# Side-chain swaps in a nanobody against TnpV

The target was the TnpV protein from Bacillota: MTDTLFEQLGGTYTQTGDYLLPDLSLPAEKDNRPIGIWGQRRLRHLKQYHKAIYYNLLTSGKLHSHLADVEEQAQDLFYRLVKEYAEKEGITEQLKSTDQMKWVGKMSAIRNAATEIINRELIYT

The starting nanobody, numbered sequentially along its chain, was: QLQLVESGGGLVQAGGSMRLSCAASRNIRFSYVGWHRQAPGKQRELVAKIFLIFIDYADSVKGRFTISRDNTKNTVYLQMNSLKVEDTAVYYCAALKLLSSDEYWGQGTQVTVSS

All structures and effects on binding described here came from computation, not from measurement.

## CDR1 and CDR2 against the target's helices

The first variant made the swap F54Y in CDR2 of the starting nanobody, which served as the initial baseline. F54 had rested against the target's E84, Y85 and K88. The swap was predicted to destabilize the complex greatly. No reliable binding pose emerged, so the cause could only be inferred: tyrosine adds just a hydroxyl, which may have lacked room or a hydrogen-bond partner.

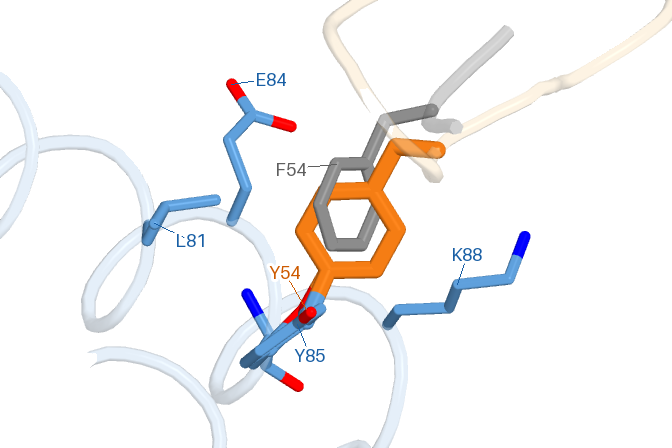
The F54Y swap, with the old side chain in gray, the new one in orange, and target residues L81, E84, Y85 and K88 in blue. In every panel, a dashed line is a polar contact in that particular model; the text goes by what most predictions agree on, which may be fewer bonds.

In CDR1, Y32D replaced a tyrosine that lay against the target's R80 and E84 and hydrogen-bonded to E84. A large destabilization was predicted, and the nanobody could not be placed with confidence. Aspartate may have brought a negative charge uncomfortably close to that of E84.

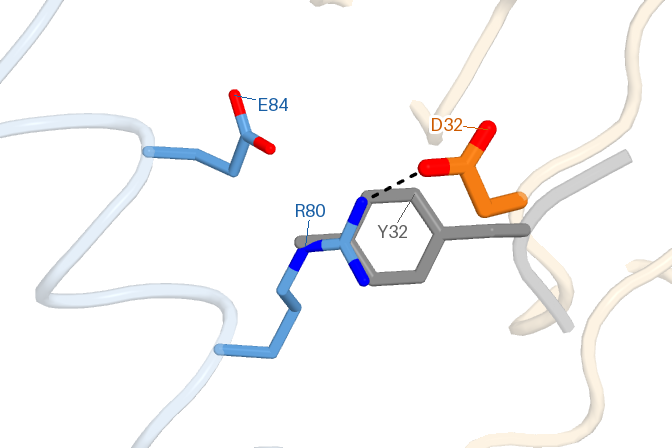
Y32D beside the target's R80 and E84.

F54V put a small, branched side chain where the ring had met the target's E84, Y85 and K88. This was predicted to destabilize the complex severely. There was no trustworthy pose to inspect, but valine, although hydrophobic, was probably too short to cover the same surface.

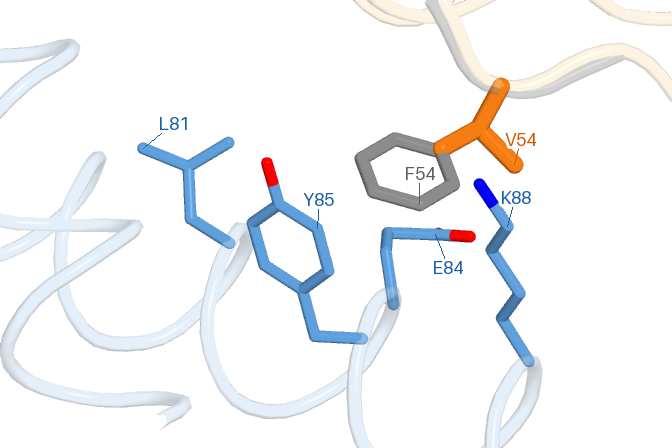
F54V laid onto the baseline's pose, with target residues L81, E84, Y85 and K88.

The next swap, F30W, enlarged a CDR1 ring that sat against the target's L77, E121 and L122. It was predicted to leave the complex far less stable, and the binding arrangement became uncertain. One plausible reading was that tryptophan's fused rings needed more space than the site offered.

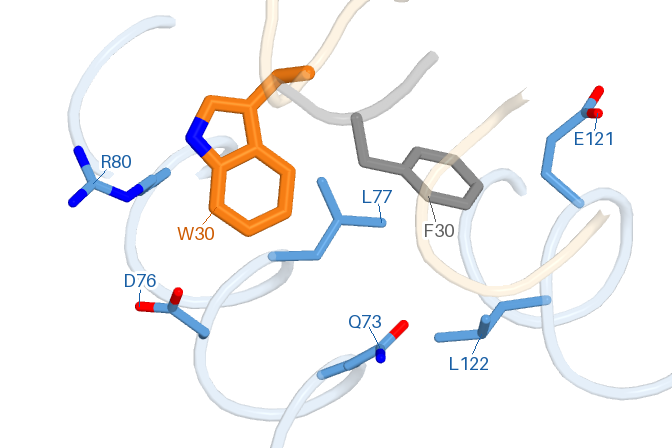
F30W among target residues including L77, E121 and L122.

Y32Q exchanged the tyrosine at the target's R80 and E84 for an uncharged amide. The prediction was a strong destabilization, with no dependable pose. Since glutamine is neutral, charge repulsion could not explain both this result and that of Y32D. Perhaps either polar group would have given up contact with water without finding a good partner.

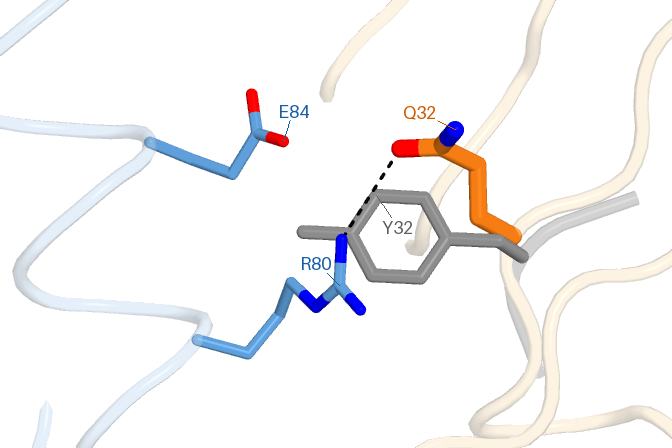
Y32Q with the target's R80 and E84.

With F54H, a smaller, nitrogen-containing ring replaced the one touching the target's E84, Y85 and K88. The swap was predicted to destabilize the complex greatly, and its contacts could not be established. Aromatic character alone seemed insufficient here, possibly because histidine is much more polar than phenylalanine.

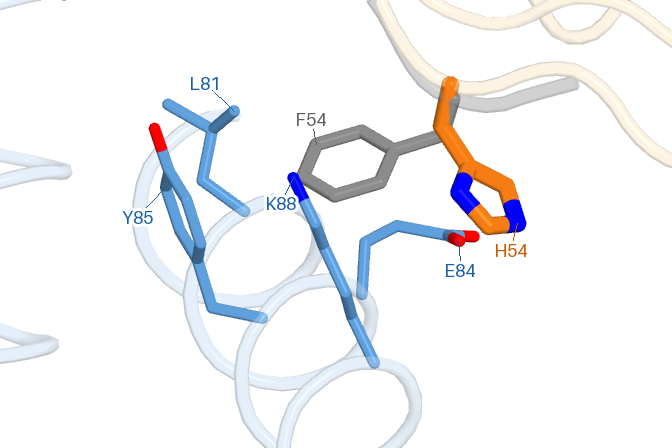
F54H overlaid on the baseline's pose, near target residues L81, E84, Y85 and K88.

## Hydrophobic contacts in CDR3 and CDR1

L99R introduced a positive charge into CDR3, where leucine had leaned on the target's E72 and D76. Predicted stability was essentially unchanged, so the baseline kept its leucine. The arginine formed a salt bridge with the target's D69 and lay against Q73, but also approached the target's positively charged R33. Elsewhere, the nanobody's I53 gained contact with the target's Y85. The new attraction and repulsion may have roughly cancelled.

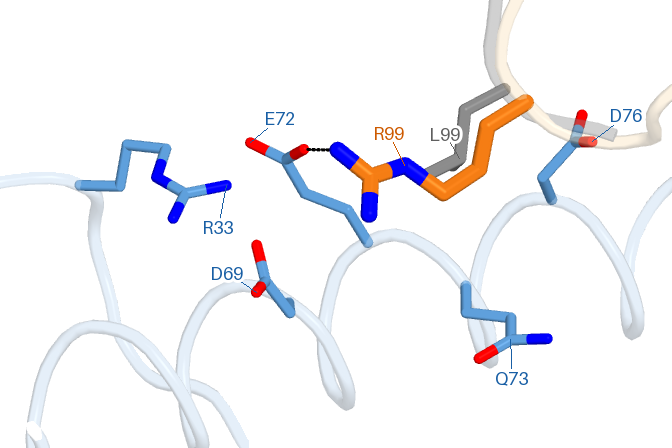
L99R with target residues R33, D69, E72, Q73 and D76.

Back in CDR1, F30L placed a smaller hydrophobic side chain where phenylalanine had touched the target's L77, E121 and L122. This variant was predicted to stabilize the complex and became the baseline. L30 only grazed L77 and E121, while the nanobody's I53 gained contact with the target's Y85. The nanobody's L52 lost contact with the target's L81, and its L98 lost both packing against the target's D76 and a backbone hydrogen bond to R80. These contacts did not readily explain the gain, although together with F30W the result suggested that less bulk let the loop sit more comfortably.

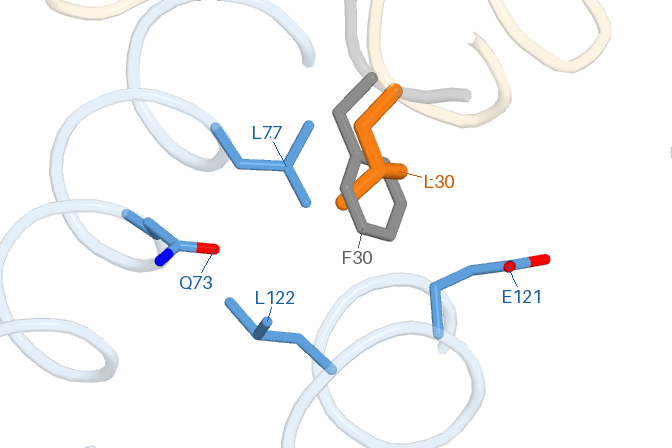
F30L beside target residues Q73, L77, E121 and L122.

## The surfaces around the target's E84 and E121

With L30 carried forward, F54Y was tried again. In this baseline, F54 touched the target's L81 as well as E84, Y85 and K88. The swap was predicted to destabilize the complex sharply, and no credible pose resulted. The hydroxyl appeared unwelcome whether position 30 held phenylalanine or leucine.

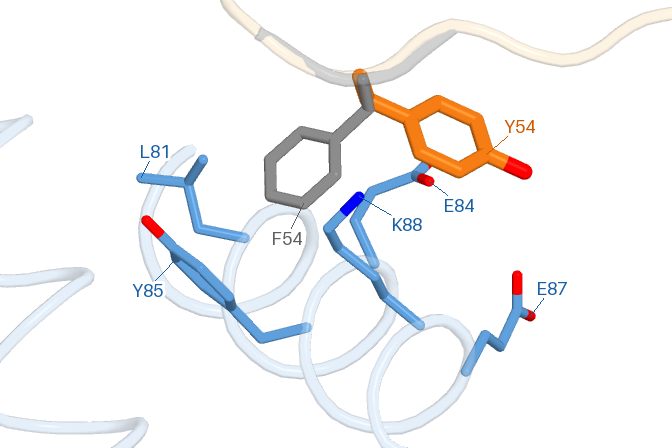
F54Y laid onto the baseline's pose, with target residues L81, E84, Y85, E87 and K88.

F54V was also repeated, removing the ring from that same patch between the target's L81 and K88. A large predicted destabilization followed. The nanobody's placement was unresolved, but valine presumably still could not replace a broad, flat packing surface.

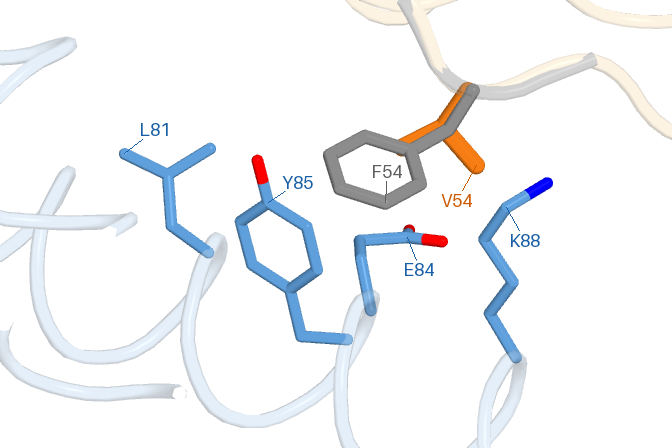
F54V superimposed on the baseline's pose, beside the target's L81, E84, Y85 and K88.

Y32D returned next, at a tyrosine that still contacted the target's R80 and hydrogen-bonded to E84. It was predicted to destabilize the complex heavily. Without a reliable structure, a poorly accommodated carboxylate near E84 remained a reasonable guess at the cause.

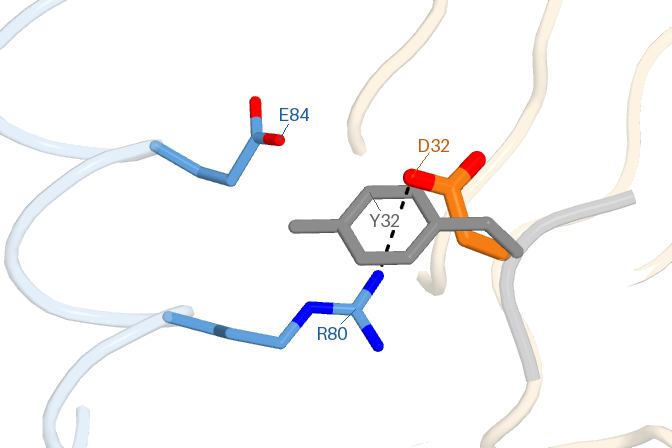
The Y32D swap near target residues R80 and E84.

R29Q altered a CDR1 arginine that held the target's E121 through a salt bridge to its side chain and a hydrogen bond to its backbone. The complex was predicted to be greatly destabilized, with no well-defined pose. Glutamine can donate hydrogen bonds, but it is shorter and uncharged, so it probably could not reproduce arginine's grip.

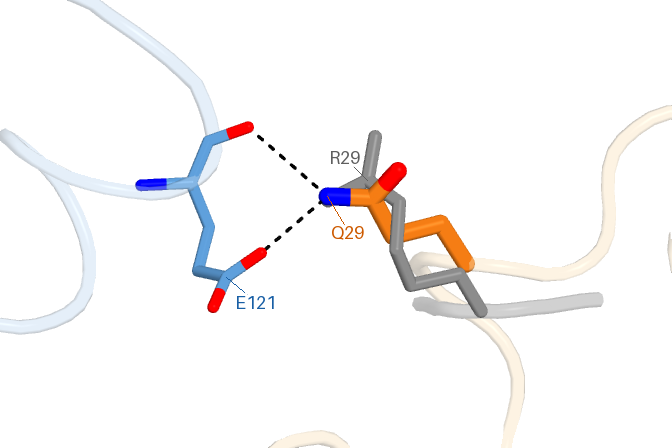
R29Q and the target's E121.

F54L offered leucine in place of the ring lying on the target's L81, E84, Y85 and K88. This swap was predicted to destabilize the complex severely, and no contacts could be assigned with confidence. Taken with tyrosine, valine and histidine, it suggested that the site needed phenylalanine's particular combination of size, flatness and nonpolar character.

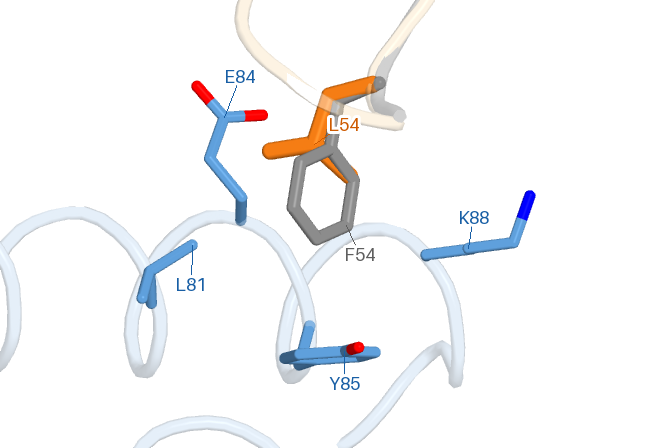
F54L placed on the baseline's pose, with target residues L81, E84, Y85 and K88.

## CDR3 and the target's R80

L98F enlarged a CDR3 leucine that, in this baseline, rested on the target's R80. The predicted effect was a major destabilization. No convincing pose was available, but a rigid ring may have been too bulky to fit between the loop and the target's helix.

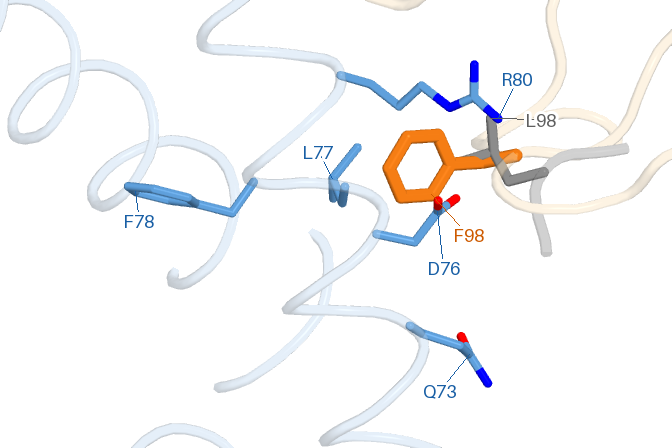
L98F laid onto the baseline's pose, with target residues Q73, D76, L77, F78 and R80.

Farther along CDR3, D102R reversed the charge of a residue that had no lasting contact with the target. The swap was predicted to stabilize the complex, and it joined F30L in the baseline. R102 made no persistent contact either. However, the nanobody's L96 now lay against the target's R80 and hydrogen-bonded to it through the backbone, and the target's L81 touched the nanobody's F51 instead of F54. The benefit was probably indirect, arising from a shift in the loop or from longer-range attraction to a target surface rich in acidic residues.

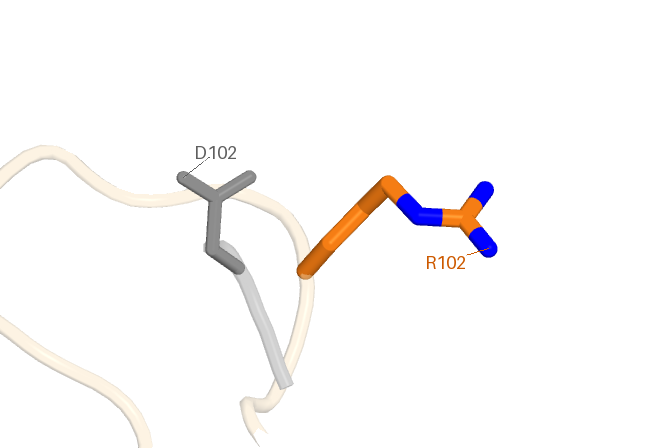
D102R, with no target residue near enough to be drawn.

K97P put proline at a CDR3 position whose backbone hydrogen-bonded to the target's R80. Stabilization of the complex was predicted, so the baseline now carried F30L, D102R and K97P. The hydrogen bond survived, which made chemical sense because proline lacks a backbone NH but keeps the carbonyl that can accept a bond from arginine. The neighboring L96 lost its packing against the target's R80. No new contact explained the gain, but proline may have stiffened the loop in a shape suited to binding.

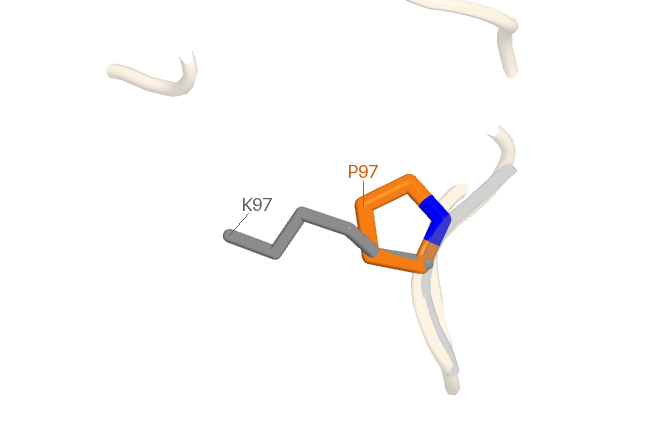
K97P, with no target residue within drawing distance.

## CDR1 and the target's R80

Y32G removed the whole side chain that packed against the target's R80 and E84 and hydrogen-bonded to E84. The complex was predicted to be about as stable as before, and the baseline retained Y32. G32 only brushed R80. The nanobody's L52 gained contact with the target's E121 and its L96 with R80, while its L30 lost contact with the target's L77 and E121.

The tyrosine was thus dispensable in this background, perhaps because other contacts compensated. Aspartate and glutamine may have done harm more through what they introduced than what they removed, although they were tried on earlier baselines.

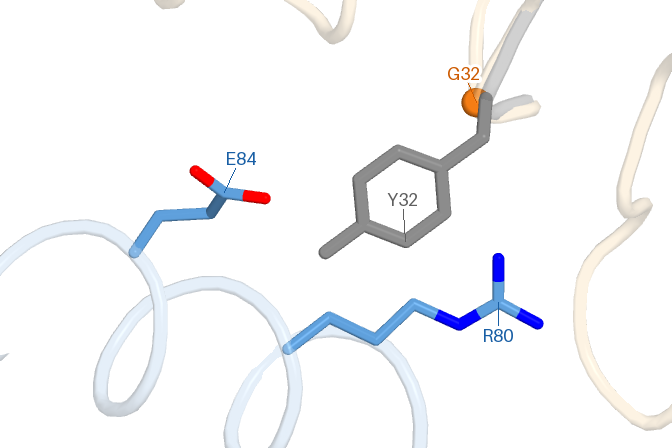
Y32G beside target residues R80 and E84.

S31I replaced a small CDR1 serine that made only glancing contact with the target's R80. It was predicted to destabilize the complex and was not kept. I31 found no consistent contact with the target, and the nanobody's L99 lost its packing against the target's Q73. The branched side chain may have disturbed the loop while adding nothing to the interface.

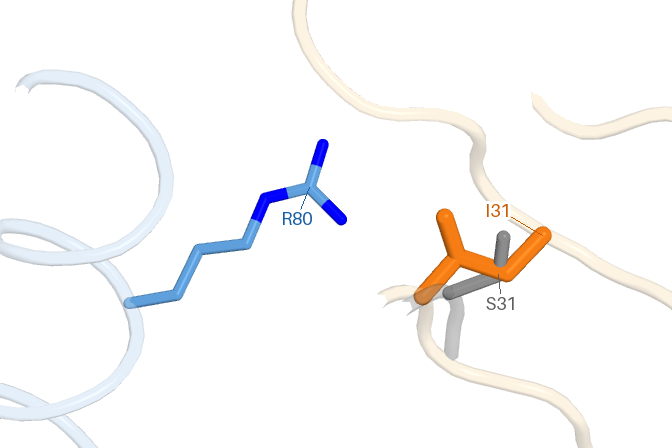
S31I with the target's R80.

## The whole interface

The best design overall combined F30L, K97P and D102R, which together were predicted to stabilize the complex greatly relative to the start.

Its sequence was: QLQLVESGGGLVQAGGSMRLSCAASRNIRLSYVGWHRQAPGKQRELVAKIFLIFIDYADSVKGRFTISRDNTKNTVYLQMNSLKVEDTAVYYCAALPLLSSREYWGQGTQVTVSS

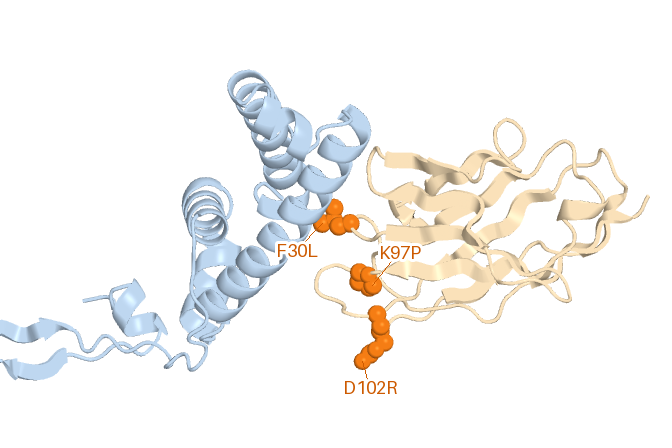
The final complex, with the target in pale blue, the nanobody in pale orange, and side chains that differ from the start as orange spheres.

In this confidently modelled interface, the predictions favored a nanobody that engaged the target's helices with all three loops. In CDR1, they favored arginine at 29, paired with the target's E121, and leucine over larger rings at 30, against the target's L77 and E121. Serine was preferred to isoleucine at 31. Position 32 accommodated tyrosine or, in the final background, glycine.

In CDR2, the clearest preference was for phenylalanine at 54, against the target's E84 and Y85. The nanobody's F51 covered the target's L77, R80, L81 and E84, and its D56 sat near the like charge of E84, but neither position was varied.

In CDR3, the backbones of L96 and P97 hydrogen-bonded to the target's R80, and that of L99 to the target's D76. The side chains of L98 and L99 lay along the target's helix between E72 and R80. The predictions favored proline at 97, leucine at 98 and arginine at 102, while 99 accepted leucine or arginine.

Overall, the predictions favored preserving the nanobody's R29 and F54, and avoiding extra bulk at 30, 31 and 98, aspartate or glutamine at 32, and aspartate at 102.